Shaping a minibinder for a bacterial response regulatory domain

How can a small protein grip a surface that mixes carboxylates with nonpolar side chains? Acidic groups give up water reluctantly unless offered a partner, while their oily neighbours favor burial. Such is the site on our target, a bacterial response regulatory domain-containing protein.

Target sequence: MSDMNMLNGKKVLAVDDEPDILAALVELLDMCEVVTASTFEEANELLISHDFDIAILDIMGVDGYGLLEIANRKSVPAVMLTAHAFTADNLVRTIKEGAYGYIPKEEITEIAAYLIDALNAQQKGENPWNAWQERLPSSYFERRWGAAWQDQDRDFWEQFKAGLKSRRTGKKKGPN

Starting binder, a helical protein of 79 residues: QANYYRIIFRLMRLFRRRVPKASSPEDIERYLRFFRALRRSLARYMEENGFSGESEDVREILELLERYISKIKAMLRNQ

Predicted complex (target, then binder):
């Protein structure tokens, strides 16, 4: 909460093929310099020609995973904001492909908090999924995808949980 | 500073235009979840900022949200 100043003046790329989503993001992030794109080609050109602090990417309609790869190569953290591609398979892929968050569009009013978490994780070199799972706990996904939603990907989820503990030192690693 | 109520109202209008196009129970349920999430977000904002439902703007938004939620529930019953 006291970290809302972190967003002041940040350059944000928002990519979504729905104009009303882009308009909402501009209003929700009025403390930021938001640049919008509605196609993969437009977003790719912007990522090449401009420096951004963070990106918000839809998955469908704009080839969001293709844009995520480009953002990662330019060291731009990206959060995925999606409706139609909000599935367990896409969550796993989003984590594997190095995003800093995965957000359903019904949570769009909380976008600033997710961006702050992502920027904090990048700045501190911490695992971005630590803060993310506090906002979207497993009970959230159980209601949507069933109690066994992680069963198909158990090896992945075991590695994910281990990665949370092994990426950064903290009180969880012991007393030193 | 963003006008939180204006943002909620914009999001309501954005997804209201899409509800008549919904053709599957999955689409209808997604829209219901969206409007319920907006209602929760508004309620949390009011609690954290000390606003009451007696404000004309807040009352109007709440009435619209309840109307949309009721309409979408009726669409699900007709499946």
């Amino acid at each position: 909460m006291s970290d809302m100043n972190m967003l002041n003046g940040k350059k944000v790329l928002a990519v979504d093929d729905e104009p009303d989503i882009l308009a909402a993001l501009v209003e929700l992030l009025d403390m930021c310099e938001v640049v919008t794109a509605s196609t993969f080609e437009e977003a790719n050109e912007l990522l090449i020609s401009h420096d951004f602090d963070i990106a918000i990417l839809d998955i469908m309609g704009v080839d969001g995973y293709g844009l995520l790869e480009i953002a990662n190569r330019k060291s731009v953290p990206a959060v995925m904001l999606t409706a139609h591609a909000f599935t367990a398979d896409n969550l796993v892929r989003t984590i594997k492909e190095g995003a800093y968050g995965y957000i359903p569009k019904e949570e769009i009013t909380e976008i600033a908090a997710y961006l702050i978490d992502a920027l904090n994780a990048q700045q501190k070199g911490e695992n971005p999924w630590n803060a993310w799972q506090e906002r979207l706990p497993s009970s959230y996904f159980e209601r949507r995808w069933g109690a066994a939603w992680q069963d198909q990907d158990r090896d992945f989820w075991e590695q994910f949980k281990a990665g949370l503990k092994s990426r950064r030192t903290g009180k969880k690693k012991g007393p030193n | 500073q963003a006008n939180y109520y204006r943002i909620i109202f914009r999001l309501m209008r954005l997804f209201r235009r899409r509800v008549p196009k919904a053709s599957s129970p999955e689409d209808i349920e997604r829209y219901l979840r969206f409007f319920r999430a907006l209602r929760r977000s508004l309620a949390r904002y009011m609690e954290e900022n000390g606003f009451s439902g007696e404000s004309e703007d807040v009352r109007e938004i709440l009435e619209l949200l309840e109307r949309y939620i009721s309409k979408i529930k009726a669409m699900l019953r007709n499946q």

Every structure and every effect on binding here is a computational judgment, not a measurement. Each round mutates the incumbent, the best design so far, and only improvements carry forward. Residues belong to the binder unless marked as the target's.

Problem 1. A37, in helix 2, rests against target E106. Is A37G bad news for binding?

Solution. No, the prediction is neutral, and the starting design stays. Glycine only grazes target E106, which suggests that the lost methyl group contributes little.

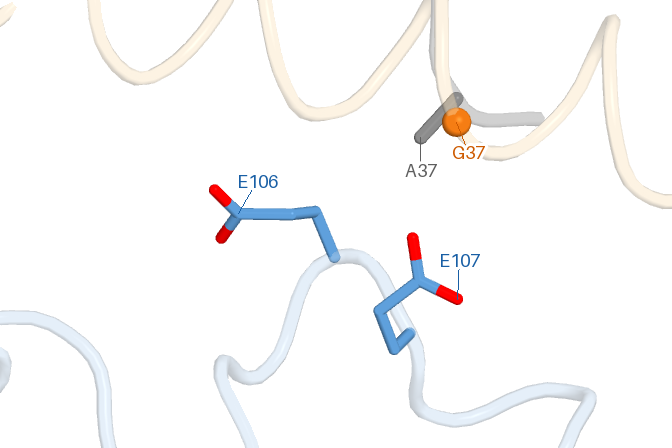
A37G near target E106 and E107, with the old side chain gray, the new one orange and target residues blue. Throughout, dashed lines are the polar contacts of just the one model drawn; the text goes by what most predictions agree on, which may be fewer bonds.

Problem 2. I7, in helix 1, lies against target E27 and L28. Where does I7L stand relative to the incumbent?

Solution. Behind it in predicted binding, so I7 stays. The variant has no reliable placement on the target. Leucine matches isoleucine in size but branches differently, so shape may matter here.

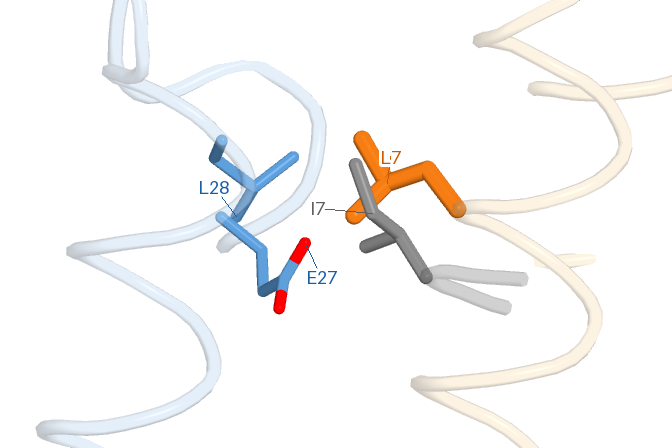
I7L beside target E27 and L28.

Problem 3. R44, in helix 2, forms a salt bridge with target E110. Is binding preserved with R44Y?

Solution. No, predicted binding is reduced, and the mutation is dropped. Its new contacts are uncertain, but neutral tyrosine cannot keep the charge pair, a plausible cost.

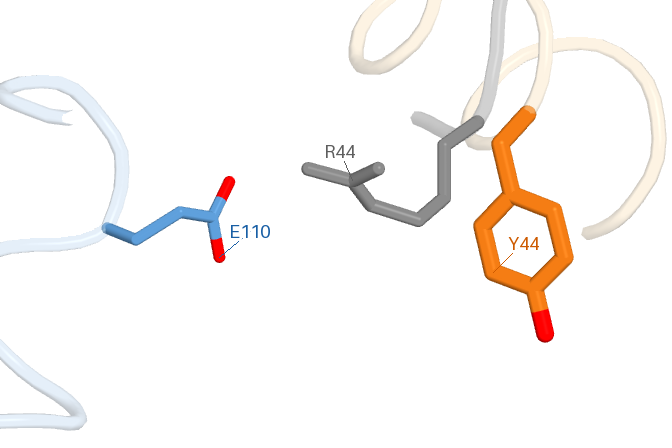
R44Y near target E110, with the variant laid onto the earlier pose.

Problem 4. R6, in helix 1, pairs with target E27, and F34, in helix 2, leans on target K105 and E106. Suppose R6H and F34A are present. Is this a poorer binder?

Solution. Yes, it is computed to be poorer, and neither is kept. No dependable pose emerges. Losing the charge, the large ring or both could be responsible.

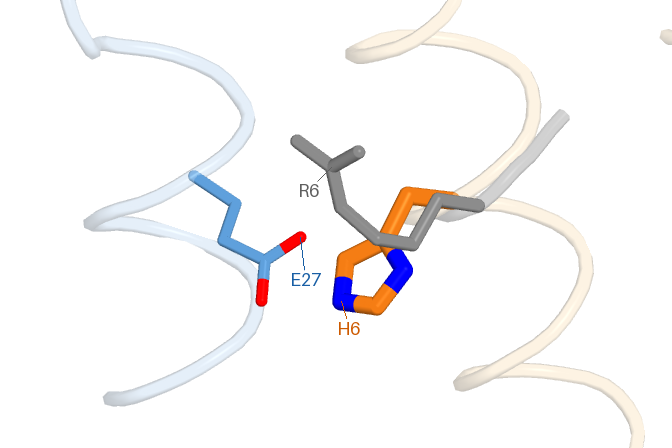
R6H near target E27, with the variant superimposed on the earlier pose.

Problem 5. Along helix 1, R6 pairs with target E27, L11 touches target A24 and I108, and L14 touches target D20 and I21. What would you expect from R6H, L11F and L14N together?

Solution. Expect weaker binding, so the incumbent holds. The bound arrangement is unresolved. Phenylalanine may crowd its neighbours, asparagine may cover nonpolar surface poorly and histidine is mostly uncharged, but these effects cannot be separated.

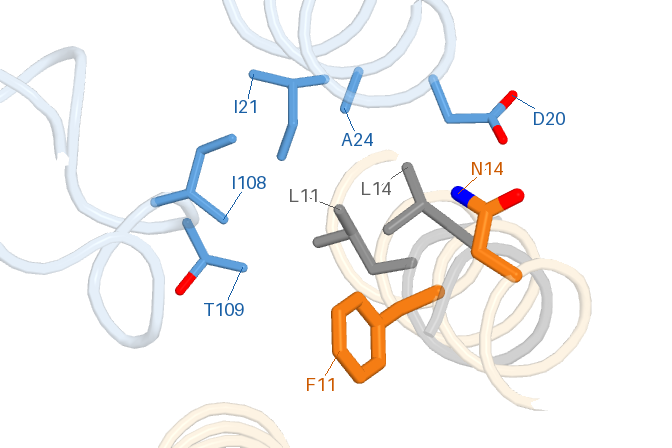
L11F and L14N laid onto the earlier pose, with target D20, I21, A24, I108 and T109.

Problem 6. R10, in helix 1, lies across target A23 and A24 and forms a salt bridge with target E27. Is R10N good or bad for binding?

Solution. Neither, by prediction, and R10 stays. The variant cannot be placed with confidence, so contacts do not explain this tolerance.

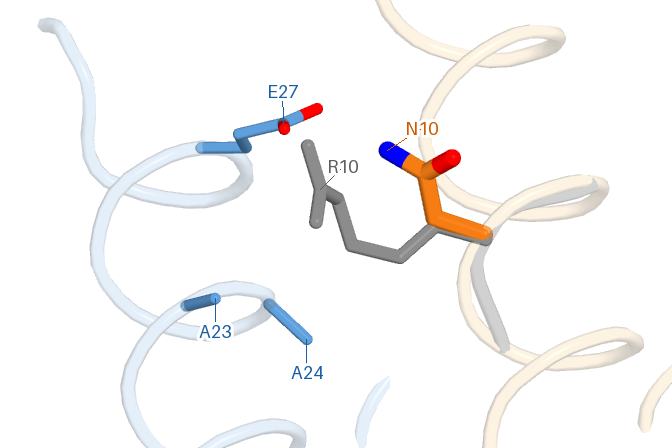
R10N overlaid on the earlier pose, with target A23, A24 and E27.

Problem 7. The ring of F34 sits against target K105 and E106. Is F34K bad news?

Solution. Yes, predicted binding suffers, and F34 remains. The pose is uncertain, but a ring probably covers the carbon stems of these charged residues better than lysine, which target K105 might also repel.

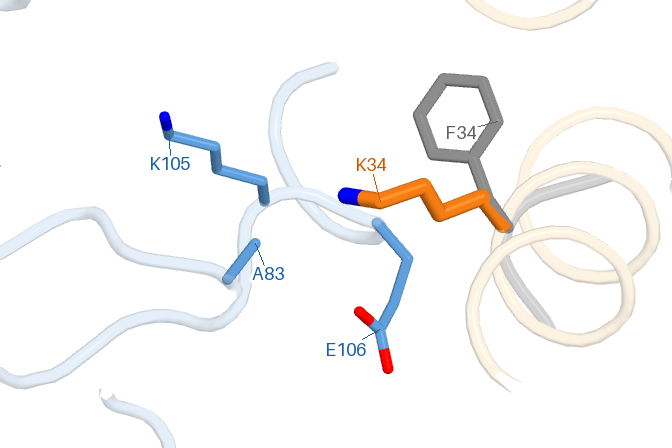
F34K laid onto the earlier pose, with target A83, K105 and E106.

Problem 8. A2, at the start of helix 1, has no steady partner, while I7 touches target E27 and L28. Where does a variant with A2K and I7Y stand?

Solution. It is predicted to trail the incumbent and is set aside. Tyrosine may be too bulky here, though there is no trustworthy pose and A2K could contribute.

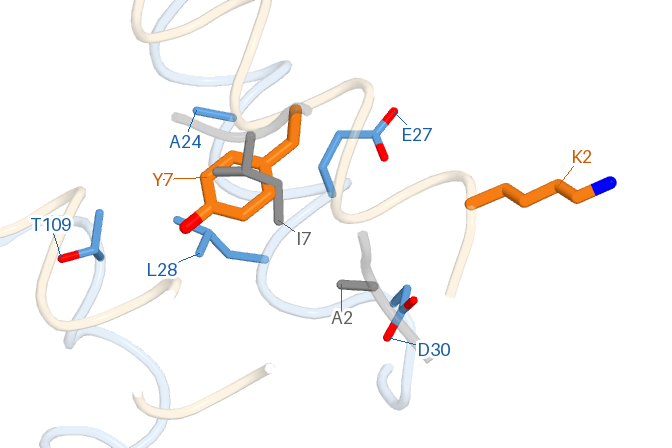
I7Y and A2K with target A24, E27, L28, D30 and T109.

Problem 9. S41, in helix 2, hydrogen-bonds to target T109. Is binding preserved with S41N?

Solution. Preserved and improved, as modelled, and S41N joins the incumbent. Asparagine hydrogen-bonds to both target T109 and E107. Its longer amide side chain probably reaches a partner that serine cannot.

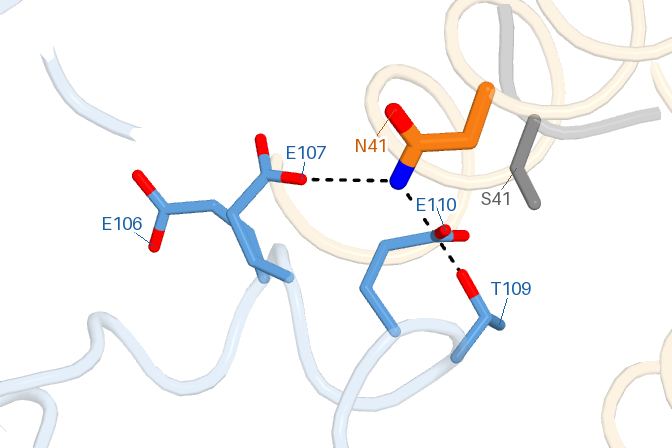
S41N with target E106, E107, T109 and E110.

Problem 10. In helix 1 of this incumbent, I7 rests on target L28 and F15 just brushes target I21. Suppose I7A and F15W are present. Does the binder become poorer?

Solution. No, it is predicted to be far better, and both mutations carry forward. A7 nestles against target A24 and L28, with a backbone hydrogen bond to target E27, and W15 presses on target I21. N3 now meets target E27 and D30, and Y4 meets target L28. Alanine may let the helix settle closer while tryptophan extends its reach, but this round cannot divide the credit.

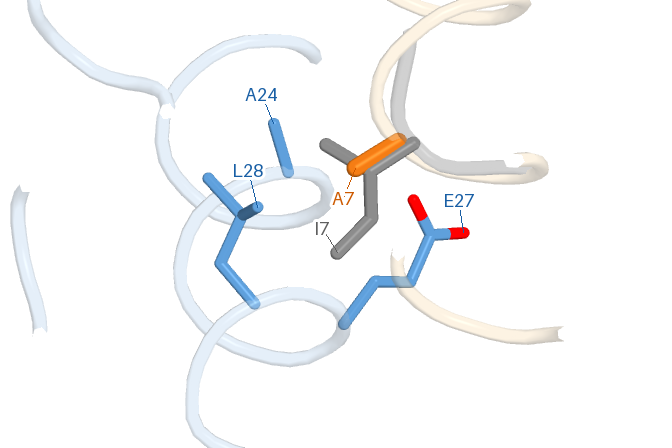
I7A with target A24, E27 and L28, the old binder laid onto the new pose.

Problem 11. A7 touches target A24 and L28 and has that backbone bond to target E27. What would you expect from A7L?

Solution. Expect much weaker binding, so A7 stays. Leucine keeps only target L28, and N3 loses its hold on target E27 and D30, although R18 gains a salt bridge to target D20. A large residue likely props this end of the helix away, which fits the results with isoleucine, leucine and tyrosine.

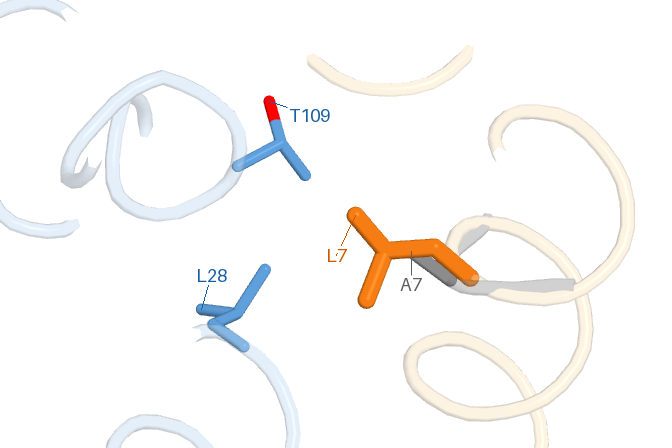
A7L with target L28 and T109, the old binder laid onto the new pose.

Problem 12. R18, in helix 1, forms a salt bridge with target E18. In helix 2, R30 skims target A83 and H84, and A37 rests on target E106. Are R18Q, R30M and A37G together good or bad?

Solution. Good for predicted binding, and all three enter the incumbent. M30 fits against target A83 and H84, and F34 also reaches target A83. Q18 and G37 hardly touch their former partners, W15 no longer presses on target I21, and N41 loses its bond to target E107. Methionine's nonpolar fit may outweigh these losses, but it is not tested alone.

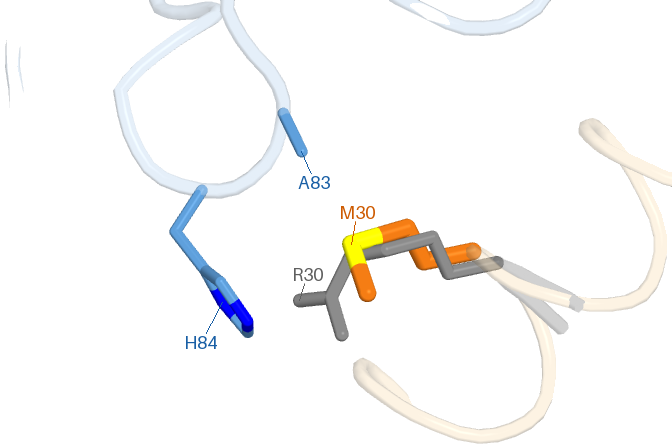
R30M beside target A83 and H84.

Problem 13. N3 touches target E27 and D30, hydrogen-bonding to the latter. Binder D27, in helix 2, grazes target H84. Are N3Y and D27L bad news?

Solution. Yes, predicted binding suffers greatly, and both are dropped. Y3 keeps the same neighbours but loses the hydrogen bond, while L27 still only grazes target H84. A7 loses its backbone bond to target E27 and R10 leaves target D20, though R6 and N41 gain polar contacts. Replacing the small amide may unsettle helix 1, but D27L could share the blame.

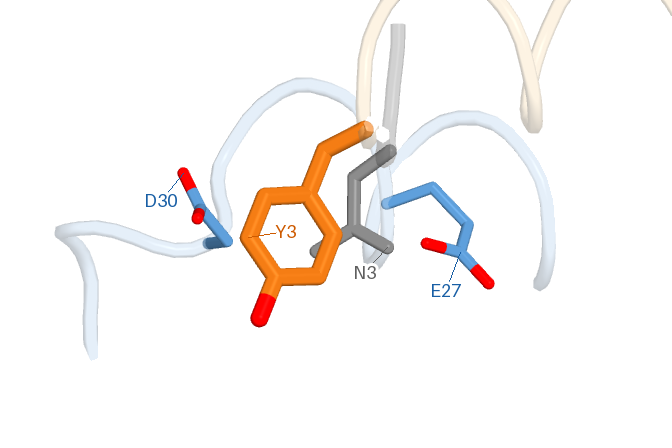
N3Y beside target E27 and D30.

Problem 14. R6 lies against target E27, R40 in helix 2 forms a salt bridge with target E107, and E56 in helix 3 has no lasting target contact. Where do R6K, R40K and E56P leave the design?

Solution. Level with the incumbent in predicted binding, so none is adopted. Both lysines keep the arginines' contacts, and P56 likewise finds no steady partner. Either positive side chain seems to serve.

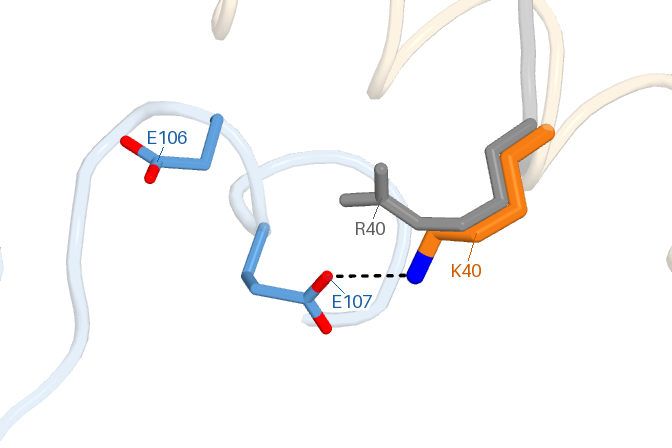
R40K beside target E106 and E107.

Problem 15. P20, in helix 1, has no steady target contact. R33, in helix 2, pairs with target E106 but also lies against the like-charged target R144, and R44 now only brushes target E110. Is binding preserved with P20V, R33H and R44K?

Solution. Yes, predicted binding is essentially preserved, and the incumbent stays. V20 remains unengaged. H33 gives up the salt bridge and hydrogen-bonds to target R144, while K44 pairs with target E110 but approaches the positive target R135. R40 gains a bridge to target E106, and N41 switches its bond from target T109 to E107. The gains and losses may cancel.

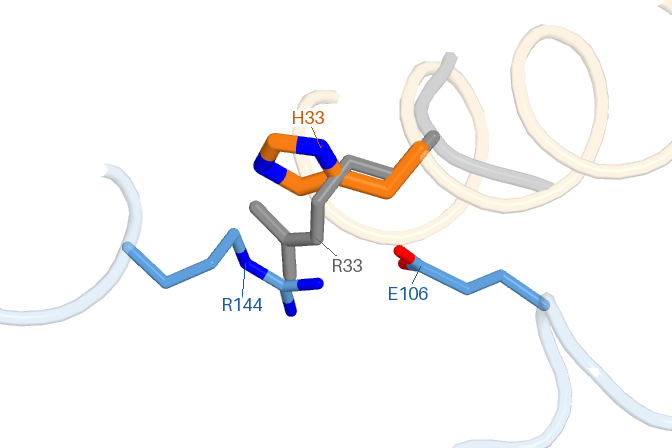
R33H with target E106 and R144.

Problem 16. R6 rests against target E27. Suppose R6K is made alone. Is the binder poorer?

Solution. No, it is modelled as about equally good, and R6 stays. Lysine makes the same contact, so arginine's particular headgroup appears unnecessary.

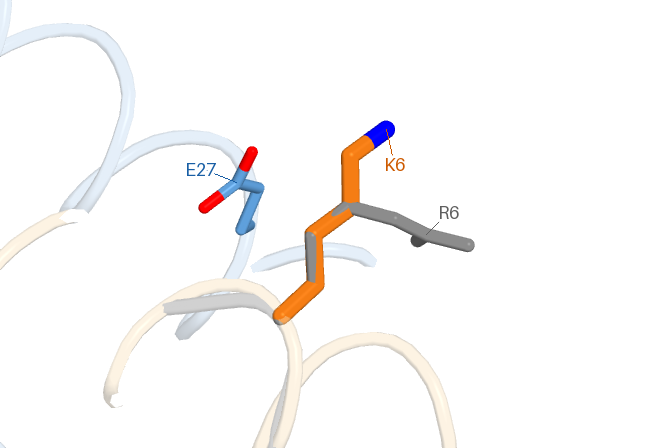
R6K beside target E27.

Problem 17. In helix 1, N3 touches target E27 and hydrogen-bonds to target D30, I8 skims target T109, and R17 pairs with target D20. What would you expect from N3L, I8D and R17Q?

Solution. Expect far weaker binding, so none is kept. No reliable pose is found. Leucine cannot make the amide's hydrogen bond, glutamine cannot make a salt bridge, and aspartate adds negative charge near an acidic surface, so any of them might contribute.

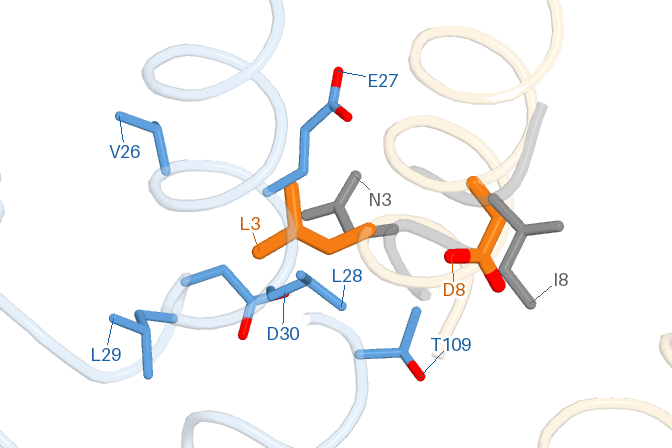
N3L and I8D laid onto the earlier pose, with target V26, E27, L28, L29, D30 and T109.

The best design overall comes from round 12. It carries I7A, F15W, R18Q, R30M, A37G and S41N, has a confidently modelled interface, and is predicted to bind far better than the start.

Final sequence: QANYYRAIFRLMRLWRRQVPKASSPEDIEMYLRFFRGLRRNLARYMEENGFSGESEDVREILELLERYISKIKAMLRNQ

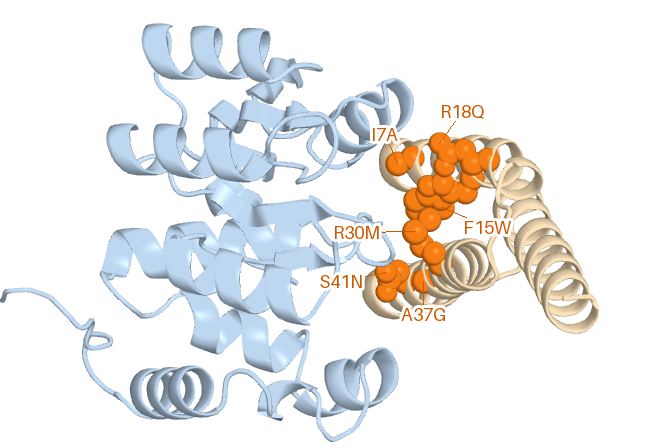
The final complex, with the target pale blue, the binder pale orange and side chains that differ from the start as orange spheres.

For this target, the predictions favor two closely fitting helices edged with positive charge. On helix 1, they favor a small alanine at position 7, against target A24 and L28. With less certainty, since the evidence comes from combined mutations, they favor an amide at position 3 for target D30 and leucines at 11 and 14 over target I21, A24 and I108. On helix 2, they favor phenylalanine at 34, asparagine at 41 near target T109, and possibly methionine at 30 against target A83 and H84.

Arginines at 10, 17, 33 and 40 meet the target's acids, though not every salt bridge appears essential, and lysine serves about as well at 6 and 40. The predictions argue against bulk at 7, losing the ring at 34 and, at least in the starting design, tyrosine at 44. More tentatively, they disfavor large hydrophobic residues at 3 and an acid at 8.